# Substitutions in a minibinder against a YmaF family protein

The target is a bacterial YmaF family protein.

Target sequence: MKKRAAKKRQRHVHEFEGSTKLAEEGADRHNHRFAGVTGQAIRQGKSHIHEIDLSHTDFLDHFHNLKKIKTGPAIPVGNGKHVHFVTGTTTLNDEHKHQFNFATLIDRPLV

Starting binder sequence: SIEREAERAENEVVRAIKRAEREGYLSDEILDELERRFERFVRELPYYLGNPRVFENYENARNMYKTLKKALEEAKNQ

Predicted structure:
């Protein structure tokens, strides 16, 4: 059996920024902005994902968290770099949730 | 309504990203397609301005596109 060199999985993270979709009705209709850094890569099949835990969105009088959100698989963007697409729903707060869609920035190695 | 148009613009970005996932890379062609769609939408947006929260939803879609464009540019500088 030919020994294959272990495929190097560089420990890395992604920075991200985004905003939620609108929720509620009328004068209460609003969204929230957020930014953060993912956790490290988690092997998933032939690709990998990341987990996101964000302590809060921006707010005036309430905020939401992103809790244990999983990204989609890696999307190559050239020169060995990649991004991830992320979709999900915030935590419940103030009797509602928000959906979100966003893409991360490219992978950044941990030093 | 303008809210629906902003949501439609976001859905176009999501569709393009999903295409990149299926094809296994995010190409300049996909970004050029998105840019053309946003240019059309931006030209019509002044006719529908009236709710700043709808405008914020459009900004989310625009920021996602800018993030993808930035990612491609940064990858080229690696």
């Amino acid at each position: 059996m030919k020994k294959r060199a272990a495929k190097k999985r560089q420990r890395h993270v992604h920075e991200f920024e985004g905003s939620t979709k609108l929720a509620e009705e009328g004068a209460d209709r609003h969204n929230h902005r957020f930014a953060g850094v993912t956790g490290q890569a988690i092997r998933q099949g032939k690709s990998h994902i990341h987990e996101i835990d964000l302590s809060h969105t921006d707010f005036l009088d309430h905020f939401h968290n992103l809790k244990k959100i999983k990204t989609g698989p890696a999307i190559p963007v050239g020169n060995g770099k990649h991004v991830h697409f992320v979709t999900g729903t915030t935590t419940l707060n103030d009797e509602h949730k928000h959906q979100f869609n966003f893409a991360t920035l490219i992978d950044r190695p941990l030093v | 309504s303008i809210e629906r148009e902003a949501e439609r613009a976001e859905n176009e970005v999501v569709r393009a990203i999903k295409r990149a996932e299926r094809e296994g890379y995010l190409s300049d062609e996909i970004l050029d397609e998105l840019e053309r769609r946003f240019e059309r939408f931006v030209r019509e947006l002044p006719y529908y301005l009236g709710n700043p929260r709808v405008f914020e939803n459009y900004e989310n879609a625009r920021n996602m596109y800018k993030t993808l464009k930035k990612a491609l540019e940064e990858a080229k500088n690696q």

All structures and binding effects here are computed estimates that only experiments could confirm.

## T67Y/Q78M

Binder T67, in helix 3, rests against target A103 and L105, and the terminal Q78 against target K81. Would ordering T67Y/Q78M give a better binder than the starting design?

No, a worse one is predicted. Y67 keeps target L105 and trades A103 for a hydrogen bond to E17, while M78 leaves target K81. Tyrosine may be too bulky here, though neither substitution is tested alone.

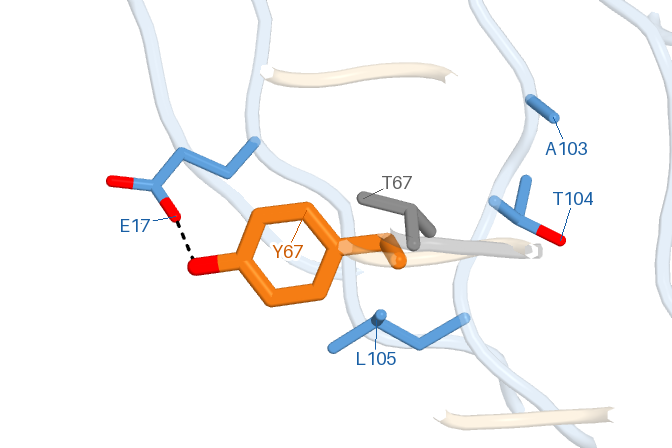
T67Y, with the old side chain in gray, the new one in orange, and target E17, A103 and L105 in blue. Throughout, dashed lines are the polar contacts of just the one model drawn; a bond that most other predictions lack is treated as absent in the text.

## N60S/L68K

In helix 3, binder N60 hydrogen-bonds to target S19, and L68 touches target A103. Is binding up, down or flat after N60S/L68K?

Predicted binding is far down, and the binder cannot be placed reliably. A plausible cause is the cost of putting a charged lysine against a nonpolar surface.

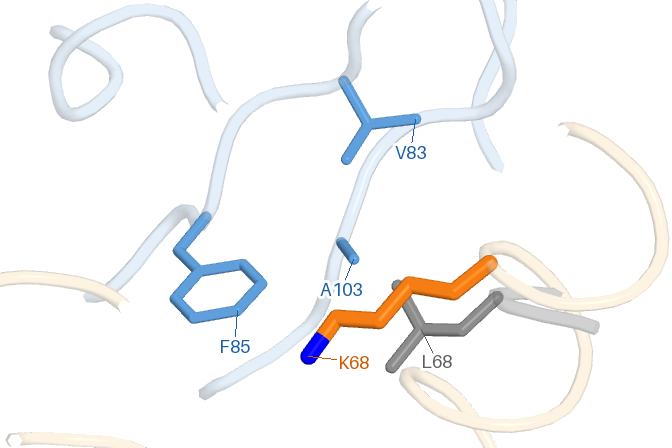
L68K beside target V83, F85 and A103.

## K18R/E21I

In helix 1, binder K18 lies against target F85, and E21 against target I75. Does K18R/E21I help or hurt?

It is predicted to help, and this variant becomes the running best. I21 keeps the contact with target I75, while R18 has no lasting partner. Elsewhere, binder E59 gains a hydrogen bond to target N31, and binder V14 and L68 lose their packing. Isoleucine probably suits the nonpolar I75 better than a charged glutamate does, although R18 may share the credit.

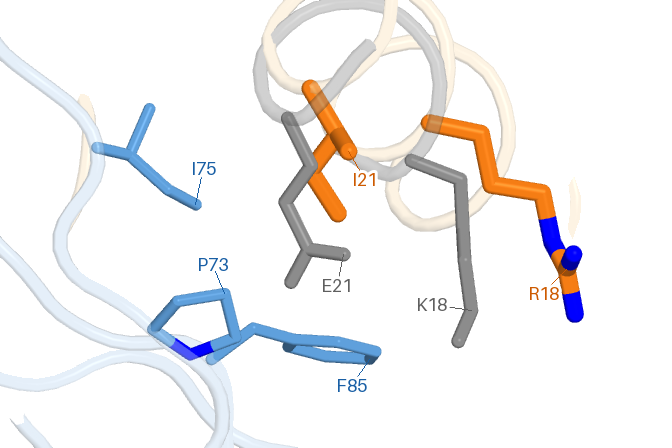
E21I and K18R with target P73, I75 and F85.

## I17V/E74F

Binder I17, in helix 1, touches target F85. E74, in helix 3, lies against target I106 and forms a salt bridge with target R108. Does the I17V/E74F variant retain less affinity than the running best?

Yes, it is predicted to retain far less. V17 and F74 still touch target F85 and I106, respectively, but the salt bridge is gone. Losing that charge pair is a likely cost, and the smaller valine may cover F85 less well.

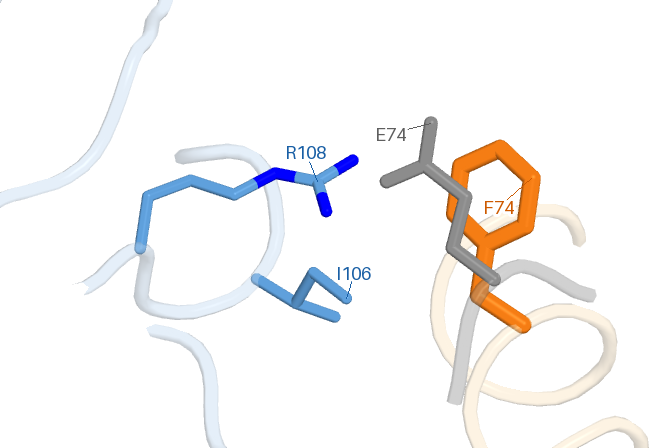
E74F beside target I106 and R108.

## E10Y/A75Y

Binder E10, in helix 1, forms a salt bridge with target K21 and a hydrogen bond with N101. Binder A75, late in helix 3, nestles against target V77 and K81, its backbone hydrogen-bonded to N79. Does E10Y/A75Y give better affinity than the running best has?

No, predicted affinity is far poorer, and no dependable bound arrangement emerges. Y10 cannot form the salt bridge, and Y75 may be too large for the space alanine fills.

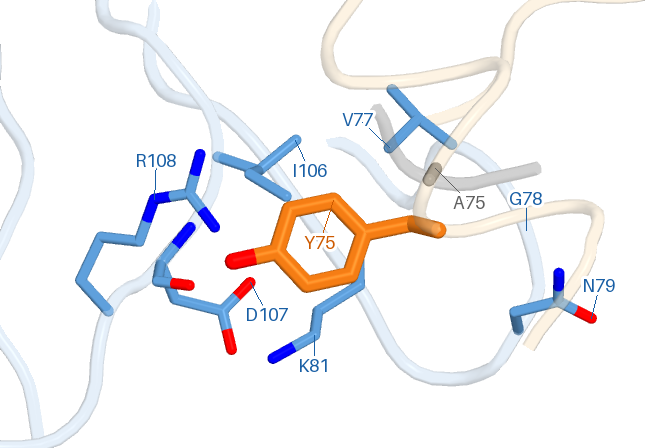
A75Y laid onto the earlier design's pose, near target V77, N79, K81 and I106.

## E10D/A75G

Here the same binder residues shrink: E10, which reaches target K21 and N101, and A75, which meets target V77, N79 and K81. How does E10D/A75G alter the interaction?

The modelled interaction is greatly diminished. D10 keeps both polar contacts, and G75 keeps the backbone hydrogen bond but loses the packing against target V77 and K81. The missing methyl group may matter, and both new residues favor a helix less than those they replace.

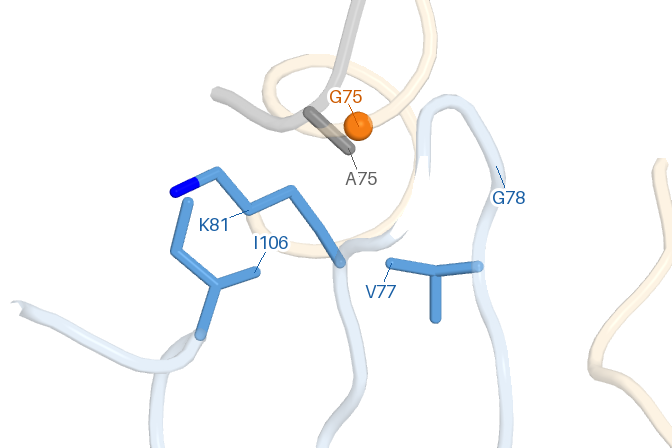
A75G with target V77, G78, K81 and I106.

## N57H/N60Q

In helix 3, binder N57 grazes target L22, and N60 makes a backbone hydrogen bond with target S19. Would ordering N57H/N60Q give a better binder than the running best?

No, it is expected to be worse. H57 has no stable contact, while Q60 hydrogen-bonds to target S19 and T20 and leans on K21. Binder E3 loses its salt bridge to target R29, and binder E10 and E59 lose hydrogen bonds, which may outweigh the local gains.

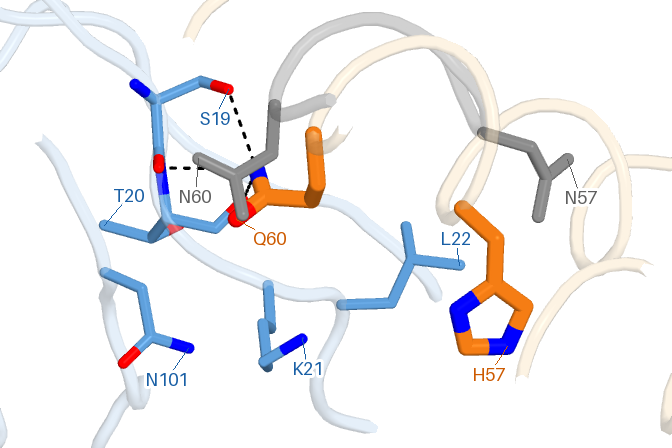
N60Q and N57H near target S19, T20, K21 and L22.

## N60R/K66L

Binder N60 has its backbone hydrogen bond with target S19, while K66, also in helix 3, has no consistent target partner. Is binding up, down or flat after N60R/K66L?

Predicted binding is up, and both substitutions join K18R/E21I in the running best. R60 hydrogen-bonds to the backbone of target T20 and lies along T20 and K21. Binder V14 also regains its packing against target F85 and N101. Arginine's long stem and polar tip plausibly suit this target loop. L66 stays out of steady contact but could contribute by stabilizing the helix.

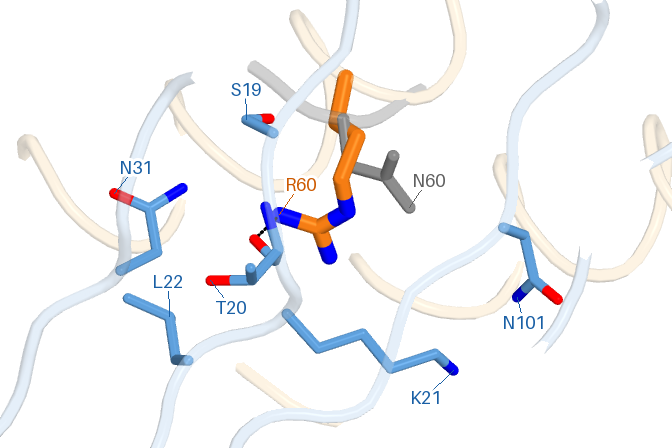
N60R beside target S19, T20, K21 and N31.

## Y25E/M64R

Binder Y25, in the loop after helix 1, rests on target P76. M64, in helix 3, sits against target N101 and F102. Does Y25E/M64R help or hurt?

It hurts badly in the prediction, which leaves the binder's position uncertain. Both substitutions put charge where an uncharged side chain packs, and shielding R64 from water may be especially costly.

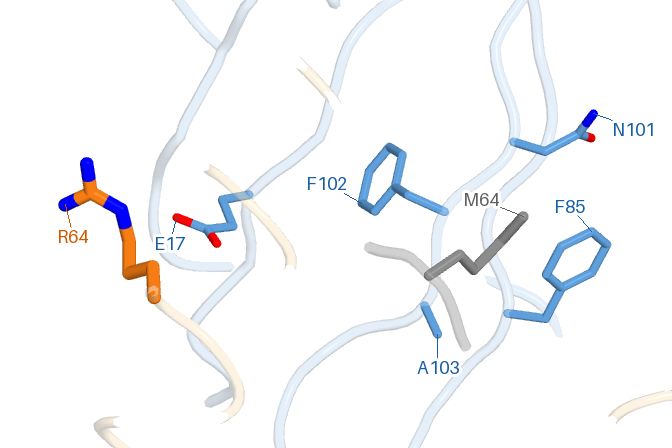
M64R laid onto the earlier design's pose, near target F85, N101 and F102.

## R53M/R60N

Binder R53, in helix 3, lies against target L22 and R29 and hydrogen-bonds to the backbone of G26. Binder R60 engages target T20 and K21. Does the R53M/R60N variant retain less affinity than the running best?

Yes, its computed affinity is much lower. M53 makes no lasting contact, and N60 returns to its hydrogen bond with target S19. Binder E56 also loses contact with target N31. The pair seems to loosen the hold on this whole stretch of target loop.

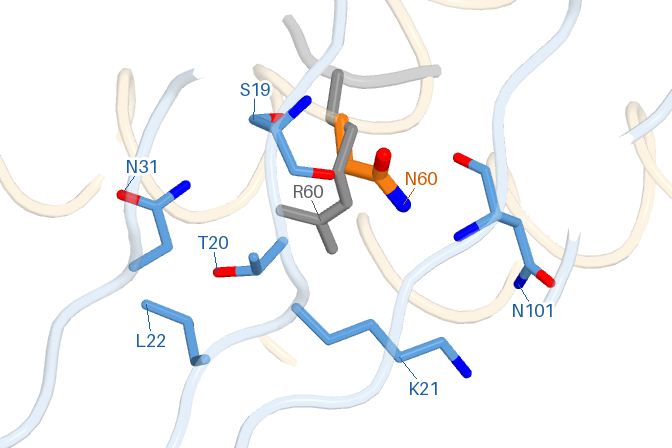
R60N with target S19, T20, K21 and N31.

## M64N/A71M

Binder M64 touches target N101 and F102, while A71, further along helix 3, just brushes target V77, V83 and I106. Does M64N/A71M give better affinity than the running best has?

No, much poorer affinity is predicted. Yet N64 hydrogen-bonds to target N101 and still touches F102, and M71 reaches target V83, L105 and I106. These contacts do not explain the drop, though binder V14 and L72 lose some packing. Burying a polar amide or crowding the interface may be responsible.

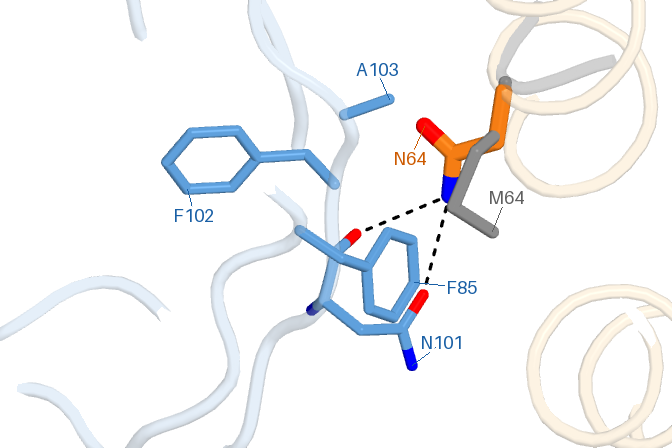
M64N among target F85, N101, F102 and A103.

## K76R/Q78S

Near the binder's C terminus, K76 skims target N79, and Q78 rests on target K81. How does K76R/Q78S alter the interaction?

The predicted interaction is essentially unaltered, so the running best stays. R76 still skims target N79, and S78 makes only glancing contact with N79 and K81. This suggests that the packing of Q78 contributes little.

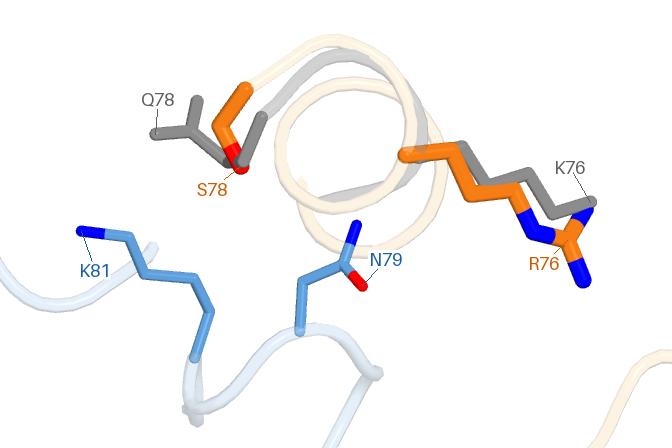
Q78S and K76R beside target N79 and K81.

## T67N/L68P

Binder T67 and L68 both meet target A103 from helix 3. Would ordering T67N/L68P give a better binder than the running best?

No, a far worse one is predicted, with no trustworthy placement on the target. Proline lacks the backbone amide hydrogen that a helix needs, so P68 probably distorts this part of the binding surface. Asparagine is also a poor helix former.

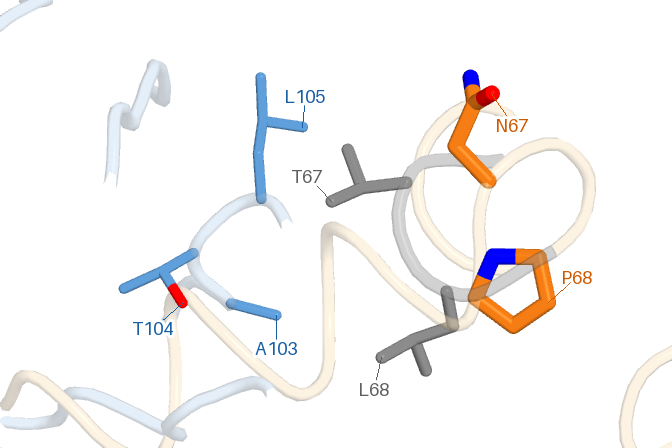
T67N and L68P laid onto the earlier design's pose, near target A103, T104 and L105.

## R53Y/R60Q

Binder R53 contacts target L22, G26 and R29, and binder R60 contacts target T20 and K21. Is binding up, down or flat after R53Y/R60Q?

Computed binding is sharply down. Y53 preserves the arginine's contacts, while Q60 leaves target T20 and hydrogen-bonds to the backbone of K21. Binder E56 loses its hydrogen bond to target N31. With so much retained, the contacts explain the drop only partly, and the arginines' charge or reach may matter.

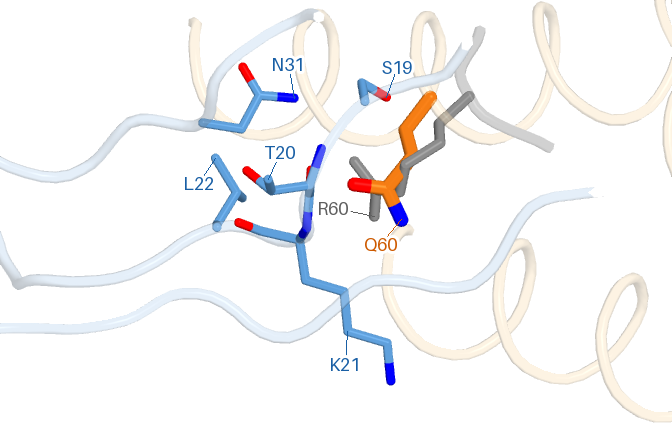
R60Q near target T20, K21, L22 and N31.

## A20L/Q78R

Binder A20, in helix 1, only just reaches target I75, and Q78 lies against target K81. Does A20L/Q78R help or hurt?

It is predicted to hurt greatly, despite new polar contacts from binder E7 and N11. L20 finds no steady partner, and R78 brings a positive charge close to target K81. Repulsion is one possible cause, and the larger leucine might also disturb the binder's own packing.

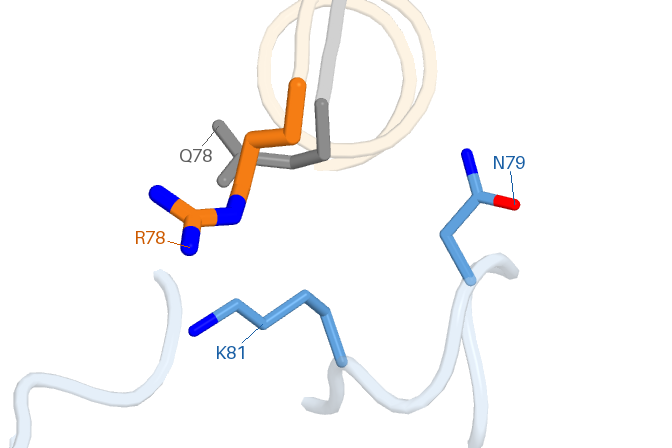
Q78R beside target N79 and K81.

## G24V/M64Y

Binder G24 sits in a loop at the edge of target P76, and M64 presses against target N101 and F102. Does the G24V/M64Y variant retain less affinity than the running best?

Yes, far less is expected, and the modelled complex is too uncertain to interpret. A rigid tyrosine ring may not fit where flexible methionine does, and valine may resist a turn that glycine makes easily.

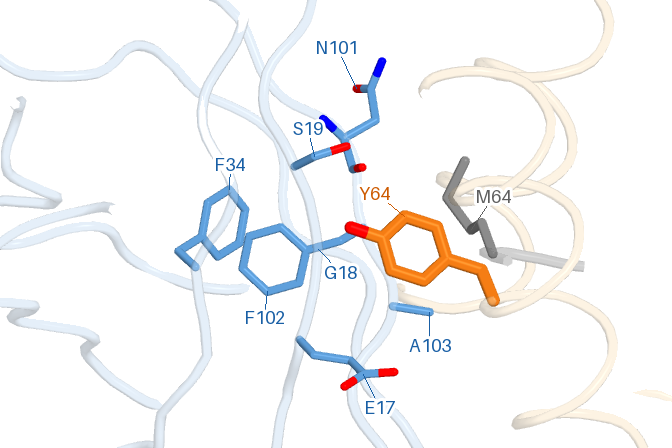
M64Y laid onto the earlier design's pose, near target S19, F34, N101 and F102.

## V14T/K76S

Binder V14, in helix 1, touches target F85 and N101, while K76 grazes target N79. Does V14T/K76S give better affinity than the running best has?

No, the computed affinity is far poorer. T14 keeps target F85 but loses N101, and S76 still grazes target N79. Threonine resembles valine in shape, so the likelier problem is its hydroxyl group in a largely nonpolar contact, though a cost from S76 cannot be excluded.

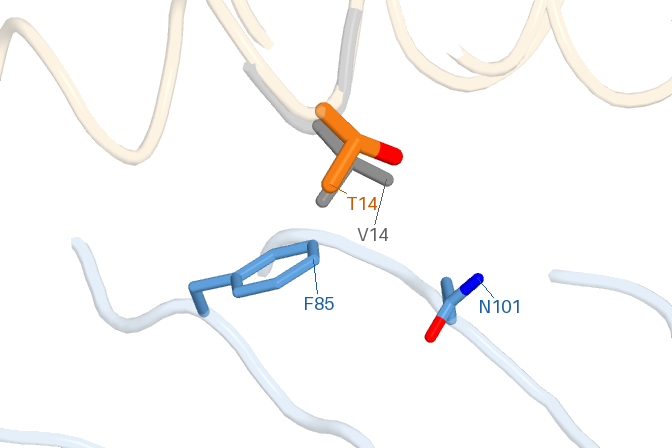
V14T with target F85 and N101.

## R53D/R60Q

Binder R53 lies against target L22 and R29 and hydrogen-bonds to G26, while binder R60 runs along target T20 and K21. How does R53D/R60Q alter the interaction?

The predicted interaction is strongly diminished. D53 gains a salt bridge to target R29 but loses the G26 hydrogen bond, and binder E3 loses its own bridge to R29. Q60 hydrogen-bonds to the backbone of target T20 without packing against that residue. The new charge pair seems merely to replace an existing one, leaving the other losses uncompensated.

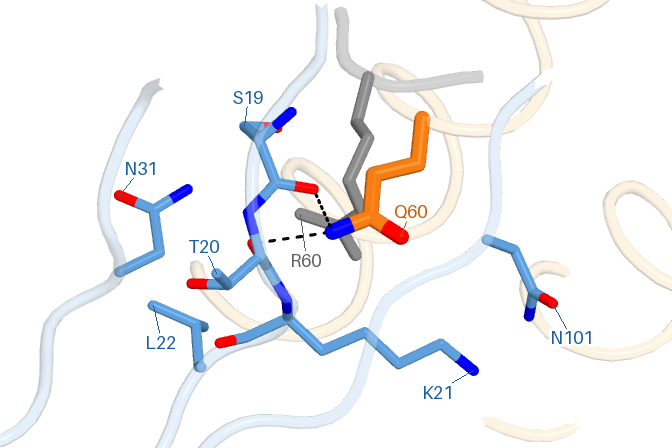
R60Q beside target S19, T20, K21 and L22.

## Y25M/L72K

Binder Y25 rests on target P76, and L72, in helix 3, on target V77. Would ordering Y25M/L72K give a better binder than the running best?

No, a roughly equivalent one is predicted, and the running best stays. M25 and K72 keep the same partners. Methionine apparently supplies enough nonpolar surface, and lysine may touch target V77 with its carbon stem while its charge stays in water.

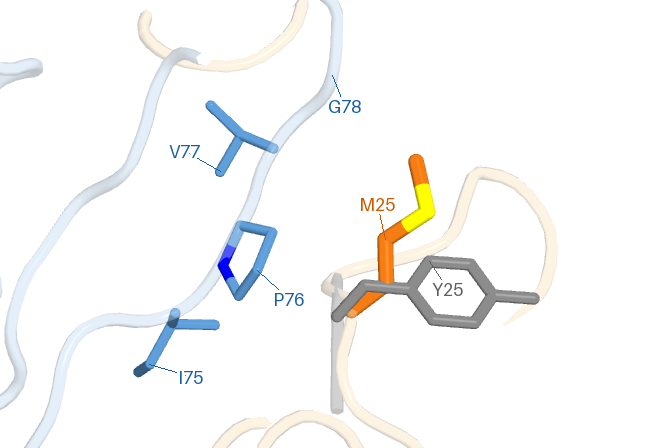
Y25M near target I75, P76, V77 and G78.

## The overall best design

The best design carries K18R/E21I/N60R/K66L. It is predicted to bind far better than the starting design, and its interface is modelled with confidence.

Final binder sequence: SIEREAERAENEVVRAIRRAIREGYLSDEILDELERRFERFVRELPYYLGNPRVFENYERARNMYLTLKKALEEAKNQ

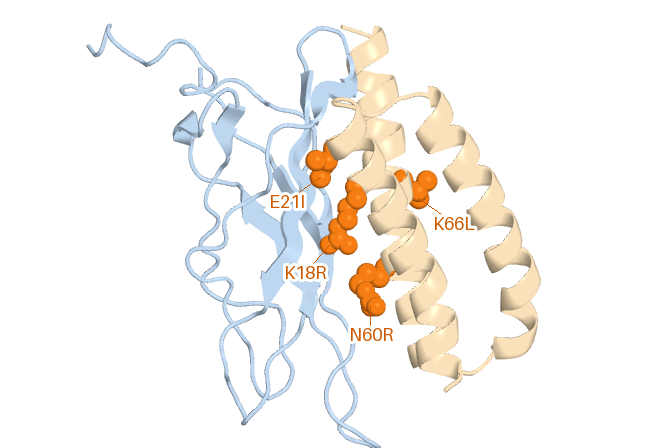
The final complex, with the target in pale blue, the binder in pale orange, and side chains that differ from the start as orange spheres.

## What this target wants from a binder

The predictions favor a largely nonpolar center with polar contacts around it. Because the substitutions come in pairs, preferences at single positions are inferences.

On helix 1, the favored binder sets aliphatic V14 and I17 against target F85, and I21 against target I75. On helix 3, it places flexible M64 against target N101 and F102, T67 and L68 against target A103, and small A75 against target V77.

Around this center, the predictions favor long, charged side chains. Binder R53 and R60 combine packing with hydrogen bonds to the target backbone at G26 and T20. Binder E3 and E74 pair with target R29 and R108, and binder E10 and E56 hydrogen-bond to target N101 and N31.

The binder appears to tolerate Y25M/L72K and K76R/Q78S. The predictions argue against polar or charged replacements at binder positions 14, 64 and 68, tyrosine at 64, 67 or 75, and proline or glycine in helix 3. They also disfavor replacing R53 and R60 together, giving up the E74 salt bridge, or adding positive charge beside target K81.